# Mutational analysis of a minibinder against an MmcQ/YjbR family protein

The target was an MmcQ/YjbR family DNA-binding protein from Lactobacillaceae.

Target sequence: MEMTKAELIELCSQGKRVSVDQPFNNPAHRNKIIFDALRHAASRKIFGLVYEKAGSLYVDLKSDLTGIDELVEAFPYILPGQHFTKQNWITLDINQMPSEAELSKLADASYQLTGSL

Starting binder sequence: DEELENIVEDARGALESDEEDMLAFRLHQVETALRENPGMDGDIRRKLEALKRQLRARLREIRAQ

All structures and effects on binding described here were computed, and none was measured experimentally.

## The aromatic patch facing helix 2

The first mutant, Phe25 to Met in helix 2 of the binder, was predicted to engage the target less strongly than the starting sequence did. Phe25 had nestled among the target's Phe24, Phe35, Leu49, His83 and Phe84, whereas methionine no longer reached Leu49 or Phe84. A slender, flexible side chain probably filled this largely aromatic patch less well than a flat ring, and the mutation was discarded.

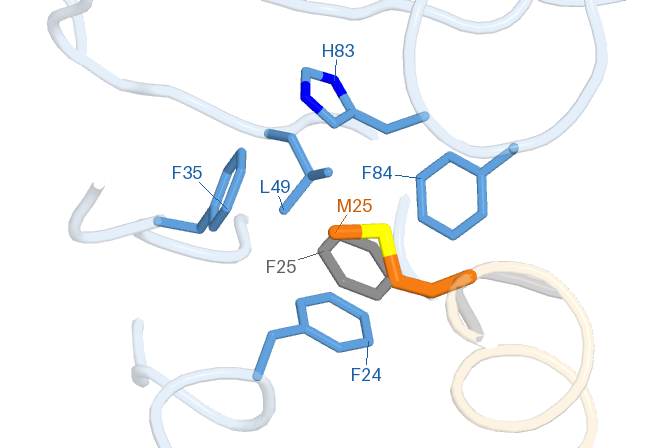
Phe25 to Met is shown with the old side chain in gray, the new one in orange, and target residues Phe24, Phe35, Leu49, His83 and Phe84 in blue. Each close-up shows one of several predicted models, with close polar atoms joined by dashes; the discussion ignores those that don't recur across predictions.

Relative to the same parent sequence, Phe25 to Gln greatly weakened the predicted association. The mutant could not be placed reliably on the target, so its contacts were unknown. A polar amide would presumably pay to shed its water among these hydrophobic residues and gain little in return. Phe25 was retained.

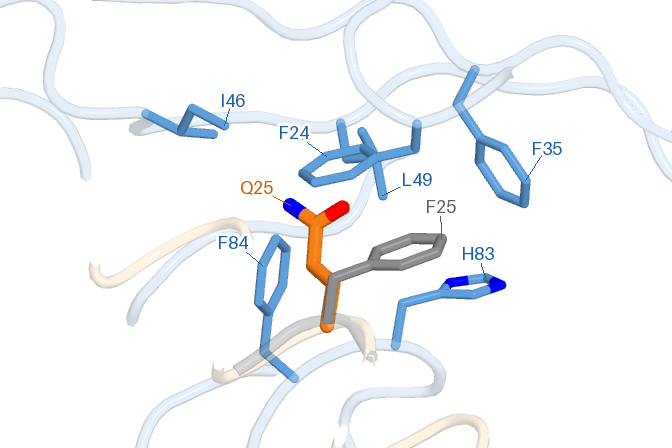
Phe25 to Gln is overlaid on the parent's pose, among target residues Phe24, Phe35, Ile46, Leu49, His83 and Phe84.

## Polar contacts around the rim

The model suggested that Glu3 to Ile with Glu9 to Leu, both in helix 1, left affinity lower than before. In the parent, Glu3 formed a salt bridge with the target's Lys32, and Glu9 a hydrogen bond with the target's His29. Aliphatic side chains can make neither interaction, a plausible reason for the decline, although the mutant's binding geometry was uncertain. Neither mutation was kept.

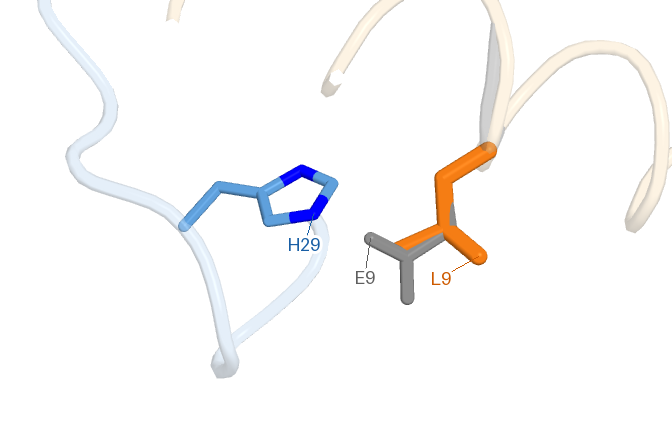
Glu9 to Leu is overlaid on the parent's pose, beside target His29.

Ser17 to Thr in a binder loop, together with Arg63 to His in helix 3, boosted the predicted affinity. Position 17 made no persistent contact with the target in either form, and His63 gave up the glancing contact of Arg63 with the target's Thr85. Elsewhere, the binder's Glu20 gained a salt bridge to the target's Lys86, which may have contributed, but the contacts of the mutated residues did not explain the gain. This double mutant became the parent sequence.

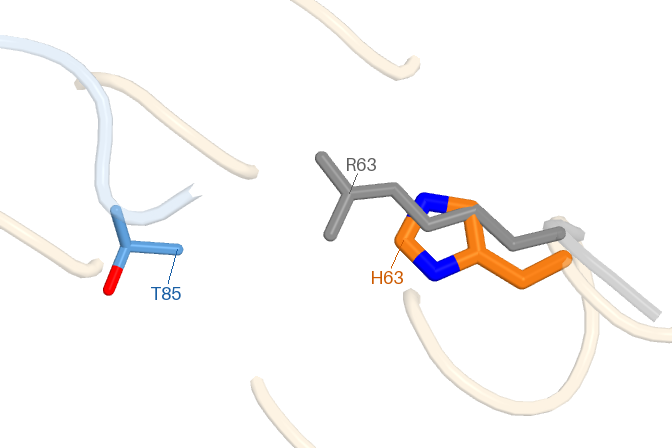
Arg63 to His is shown near target Thr85.

For Glu20 to Lys with Ala24 to Arg, both in helix 2, the computed change in binding was a decrease. Glu20 had paired with the target's Lys45 and Lys86, while Lys20 found no lasting partner. Ala24 had only grazed the target's His83, Phe84 and Thr85, but Arg24 pressed its positive charge against that of Lys86. The binder's Asp21 also lost its hold on the target's Lys45 and Ile46. Added positive charge probably suited this lysine-bearing surface poorly, and the parent was kept.

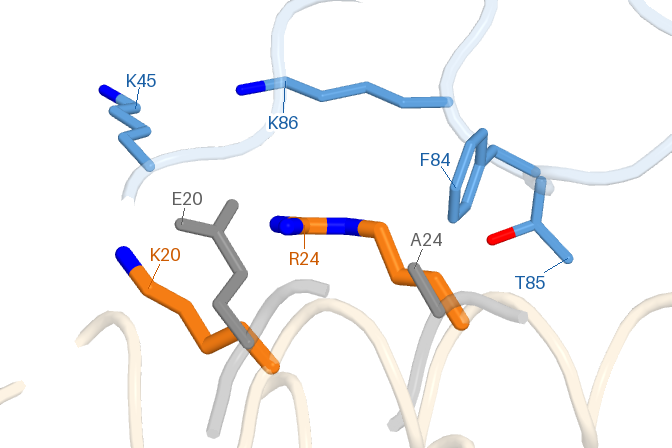
Ala24 to Arg and Glu20 to Lys are shown with target Lys45, Phe84, Thr85 and Lys86.

## Helix 1 and the target loop at His29

The Asp10 to Tyr change seemed to hurt predicted binding severely. Asp10 had hydrogen-bonded to the target's Asn26 and His29, and with tyrosine in its place no dependable complex emerged. A bulky phenol was probably unable to reproduce the bonds made by the short carboxylate. Asp10 stayed.

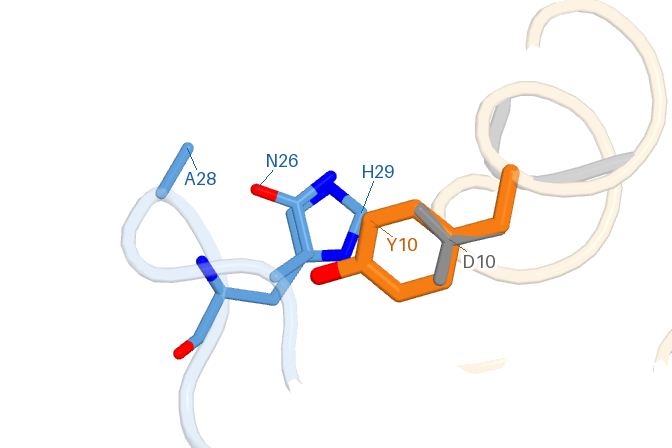
Asp10 to Tyr is superimposed on the parent's pose, with target Asn26, Ala28 and His29.

A mutant combining Asn6 to Gln in helix 1 with Leu59 to Asn in helix 3 was predicted to engage the target less strongly than the parent. Gln6 still lay against the target's His29, while Asn59 lost the leucine's faint contact with the target's Thr85. The binder's Glu19 gained a salt bridge to the target's Arg39, but Asp10 lost its hydrogen bonds to Asn26 and His29. The longer glutamine may have disturbed Asp10, one helical turn away, although its effect was not isolated. Both mutations were dropped.

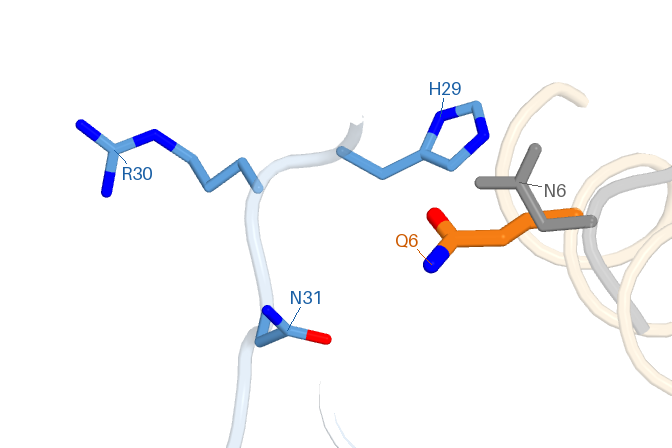
Asn6 to Gln is shown beside target His29, Arg30 and Asn31.

## The flanks of the aromatic patch

Relative to the parent sequence, Met22 to Ser with Glu31 to Thr weakened the modelled association. Both positions lie in helix 2. Met22 had rested on the target's Pro23 and Phe24, whereas the small serine merely brushed Phe24. Thr31 lost the hydrogen bond from Glu31 to the target's Thr85, and the binder's His28 also parted from Thr85. The salt bridge from Glu19 to the target's Arg39 appeared again, but apparently could not offset the reduced reach of the shorter side chains. The mutant was set aside.

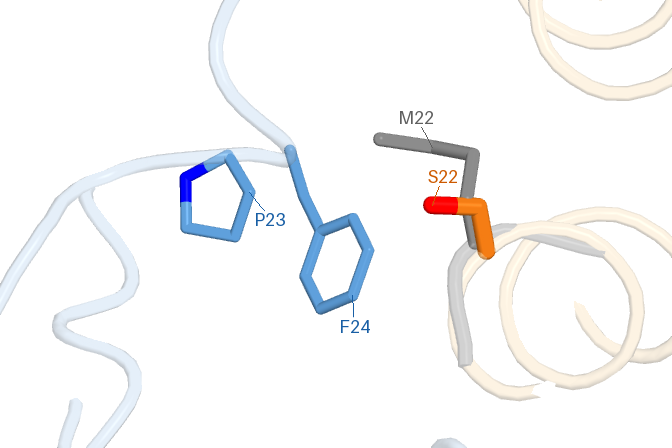
Met22 to Ser is shown against target Pro23 and Phe24.

The model indicated that Glu20 to Val with Ala24 to Ile left affinity lower than before. Ile24 made firmer contact with the target's Phe84 than alanine had, but Val20 forfeited the salt bridges to the target's Lys45 and Lys86. As in the earlier mutant at these positions, the binder's Asp21 disengaged from Lys45 and the Ile46 backbone. Either the loss of the acid at 20 or added bulk at 24 could therefore have unsettled this end of the helix. The parent was unchanged.

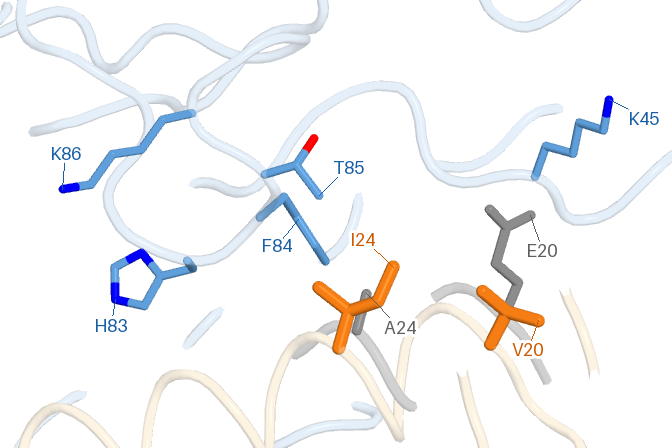
Ala24 to Ile and Glu20 to Val are shown with target Lys45, His83, Phe84, Thr85 and Lys86.

Leu15 to Val in helix 1, paired with His28 to Asn in helix 2, raised the computed affinity. Neither residue at position 15 had a stable target contact. Asn28 preserved the histidine's hydrogen bond to the backbone of the target's Gln82 and its contacts with His83 and Phe84, but no longer leaned on Gln82 or Thr85. The bond from the binder's Glu31 to Thr85 also disappeared. A compact amide thus sufficed for the backbone bond, but the contacts did not account for the improvement. Both mutations were carried forward.

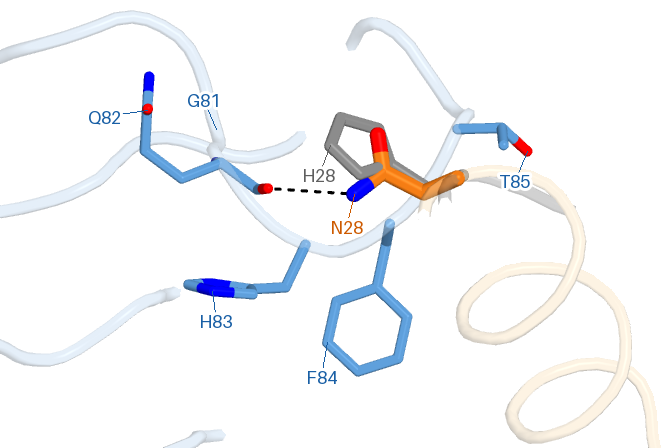
His28 to Asn is shown beside target Gly81, Gln82, His83, Phe84 and Thr85.

## Acidic positions on helices 1 and 2

Introduced into this new parent, Asp10 to Tyr again appeared to do great harm to predicted binding. The aspartate had still been bonded to the target's Asn26 and His29, and the mutant once more lacked a trustworthy placement. The changes at positions 15 and 28 had evidently not made tyrosine tolerable, and it was rejected.

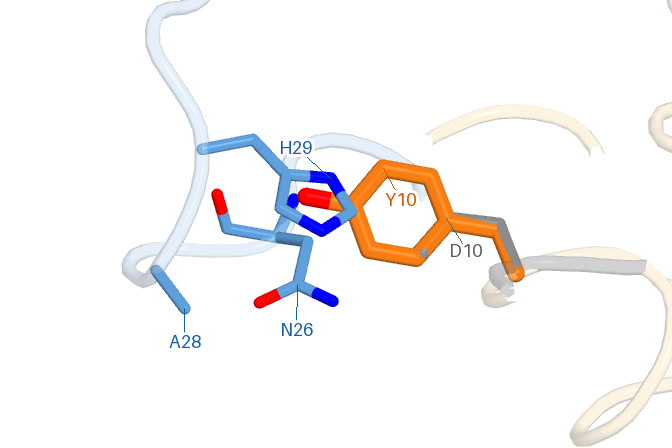
Asp10 to Tyr is laid onto the pose of the updated parent, near target Asn26, Ala28 and His29.

The Asp21 to Glu change in helix 2 seemed to help predicted binding. Asp21 had formed a salt bridge with the target's Lys45, lain against Lys45 and Ile46, and hydrogen-bonded to the Ile46 backbone. Glu21 surrendered that hydrogen bond but kept the salt bridge and the contact with Ile46, and now reached the target's Phe84 and Trp89. The extra methylene probably let one side chain serve both the lysine and the neighbouring hydrophobic surface.

Other contacts shifted as well. The binder's Asn6 gained a hydrogen bond to the target's His29, and Glu19 a salt bridge to the target's Arg39. Meanwhile, the binder's Glu20 lost its salt bridges and Leu27 left the target's Thr85. This mutant became the parent sequence.

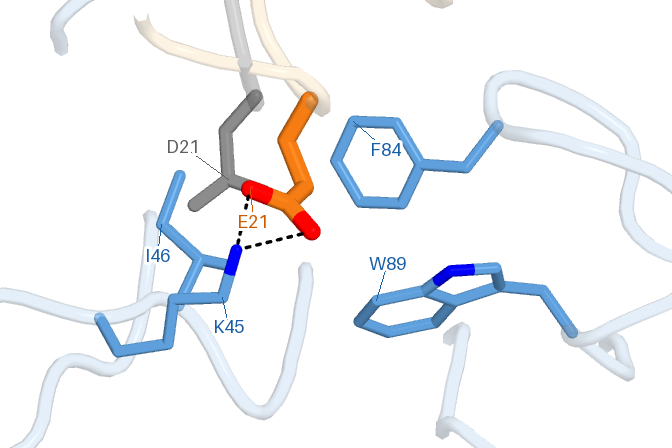
Asp21 to Glu is shown with target Lys45, Ile46, Phe84 and Trp89.

The Glu21 to Tyr mutant was predicted to engage the target far less strongly than its parent. Tyr21 contacted the target's Phe24, Ile46 and Phe84 and restored the hydrogen bond to the Ile46 backbone, but lost the Lys45 salt bridge and the Trp89 contact. The binder's Glu19 and Met22 also separated from the target's Arg39 and Pro23, respectively. Aromatic bulk was apparently no substitute for a well-placed negative charge, and Glu21 was kept.

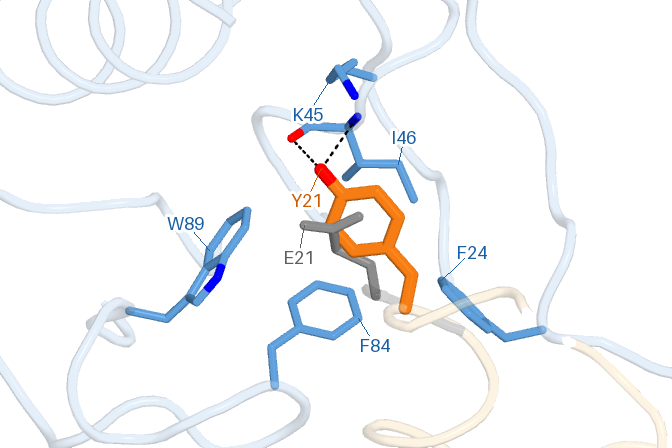
Glu21 to Tyr is shown with target Phe24, Lys45, Ile46, Phe84 and Trp89.

## Contacts along the target loop from Pro23 to Lys32

Relative to the parent sequence, Asn6 to Ile with Arg26 to Asn sharply weakened the predicted association. Ile6 touched the target's Ala28 and His29 but could not hydrogen-bond to the histidine as Asn6 had. In helix 2, Arg26 had lain along the target's Phe24 and bonded to its backbone, while the shorter asparagine made no sustained contact. The binder's Glu3 and Glu9 also let go of the target's Lys32 and His29, suggesting a broader loosening along this loop. The loss could not be assigned to either mutation alone, and both were discarded.

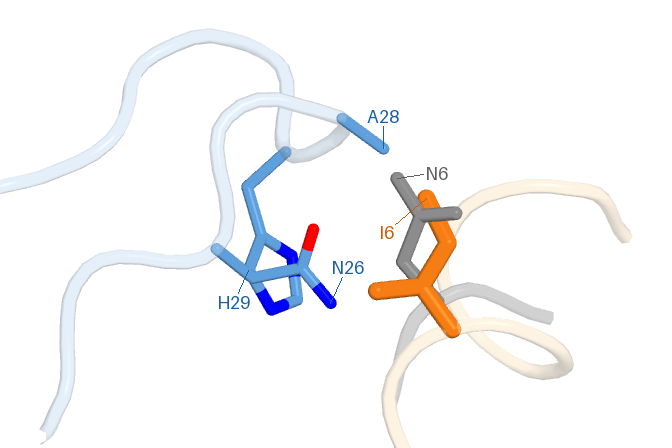
Asn6 to Ile is shown beside target Asn26, Ala28 and His29.

The model suggested that Glu21 to Thr with Phe25 to Met left affinity much lower than before. Thr21 stayed against the target's Ile46 and Phe84 but lost the Lys45 salt bridge and the Trp89 contact, as tyrosine had. Met25 retained the target's Phe24, Phe35, His83 and Phe84 but again missed Leu49. Since methionine alone had been unfavorable in the starting sequence, both mutations plausibly contributed. Neither was adopted.

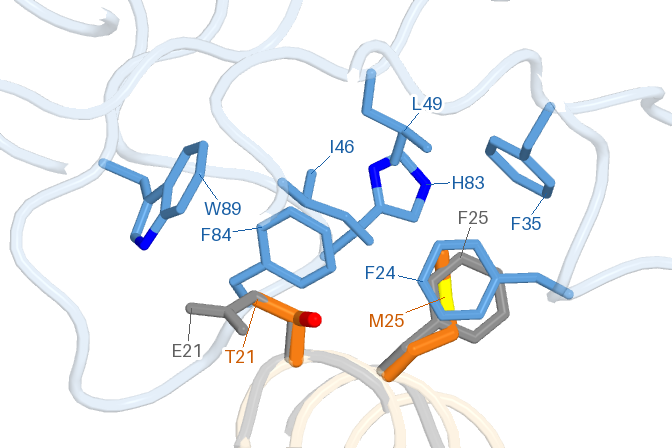
Phe25 to Met and Glu21 to Thr are shown with target Phe24, Phe35, Ile46, Leu49, His83, Phe84 and Trp89.

Met22 to Phe with Arg26 to Leu severely compromised the computed affinity. In the parent, Met22 covered the target's Pro23 and Phe24, and Arg26 bonded to the Phe24 backbone. Leucine has no side-chain donor for that bond, and a rigid ring may have fitted less readily than methionine. These explanations remained tentative because the mutant's position on the target was unresolved. The parent was retained.

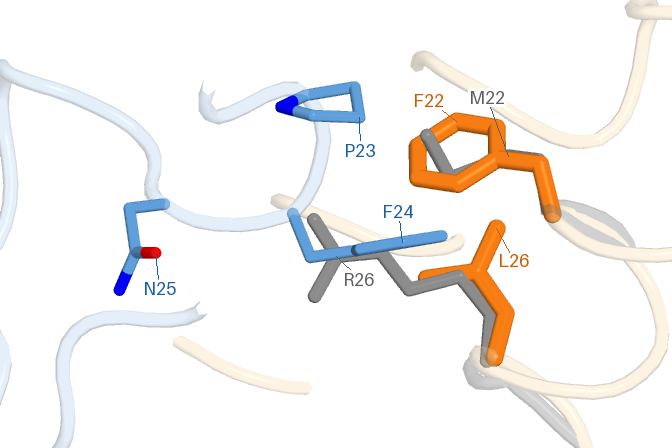
Met22 to Phe and Arg26 to Leu are overlaid on the parent's pose, with target Pro23, Phe24 and Asn25.

For Asp10 to Lys, the predicted change in binding was a large decrease. Lys10 lay against the target's Asn26 but made neither of the aspartate's hydrogen bonds. The binder's Asn6 switched its hydrogen bond from the target's His29 to Asn26, and Glu9 lost His29 altogether. Taken with the tyrosine mutants, this suggested that a short carboxylate at position 10 organized the surrounding polar network. The mutation was not kept.

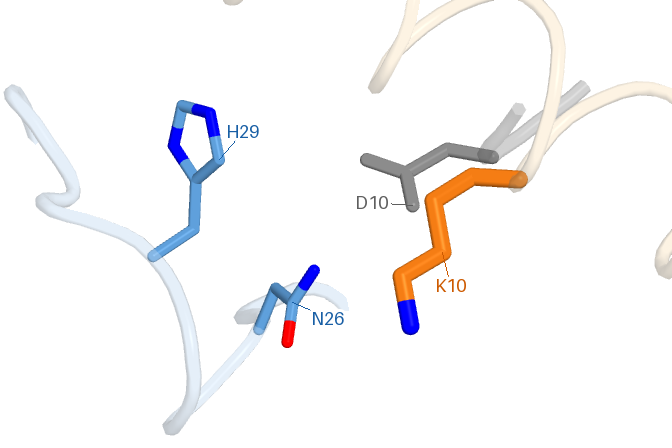
Asp10 to Lys is shown with target Asn26 and His29.

## The interface as a whole

The best design carried Leu15 to Val, Ser17 to Thr, Asp21 to Glu, His28 to Asn and Arg63 to His. It was predicted to bind far better than the starting sequence, through a confidently modelled interface.

Final binder sequence: DEELENIVEDARGAVETDEEEMLAFRLNQVETALRENPGMDGDIRRKLEALKRQLRARLREIHAQ

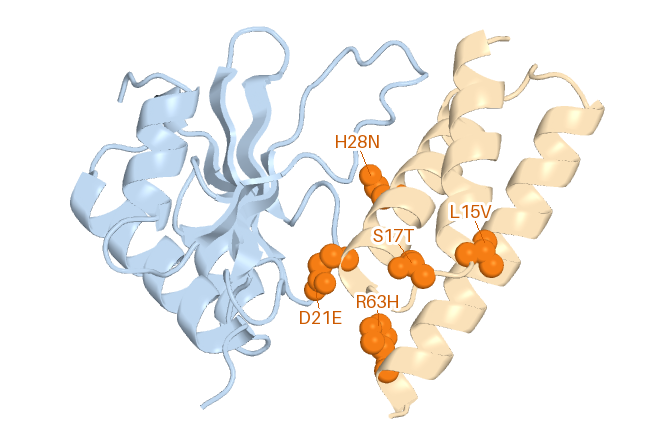
The whole final complex is shown with the target in pale blue, the binder in pale orange, and side chains that differ from the start as orange spheres.

The predictions favored a hydrophobic centre on helix 2, with phenylalanine at binder position 25 filling the patch formed by the target's Phe24, Phe35, Leu49, His83 and Phe84. Beside it they favored glutamate at 21, the only improvement isolated by a single mutation, which paired with the target's Lys45 while reaching Ile46, Phe84 and Trp89. On helix 1 they favored aspartate at 10, hydrogen-bonded to the target's Asn26 and His29.

Evidence for the remaining positions came from paired mutations and was less direct. It supported Met22 and Arg26 against the target's Phe24, a small residue at binder position 24, and asparagine at 28 for the target's Gln82 backbone. It also supported keeping Glu3 opposite the target's Lys32, and Asn6 and Glu9 opposite its His29. The predictions argued against a polar or slimmer residue at 25, removal of the acid at 10 or 21, positive charge near the target's Lys45 and Lys86, and hydrophobic replacements for the polar side chains that held the rim.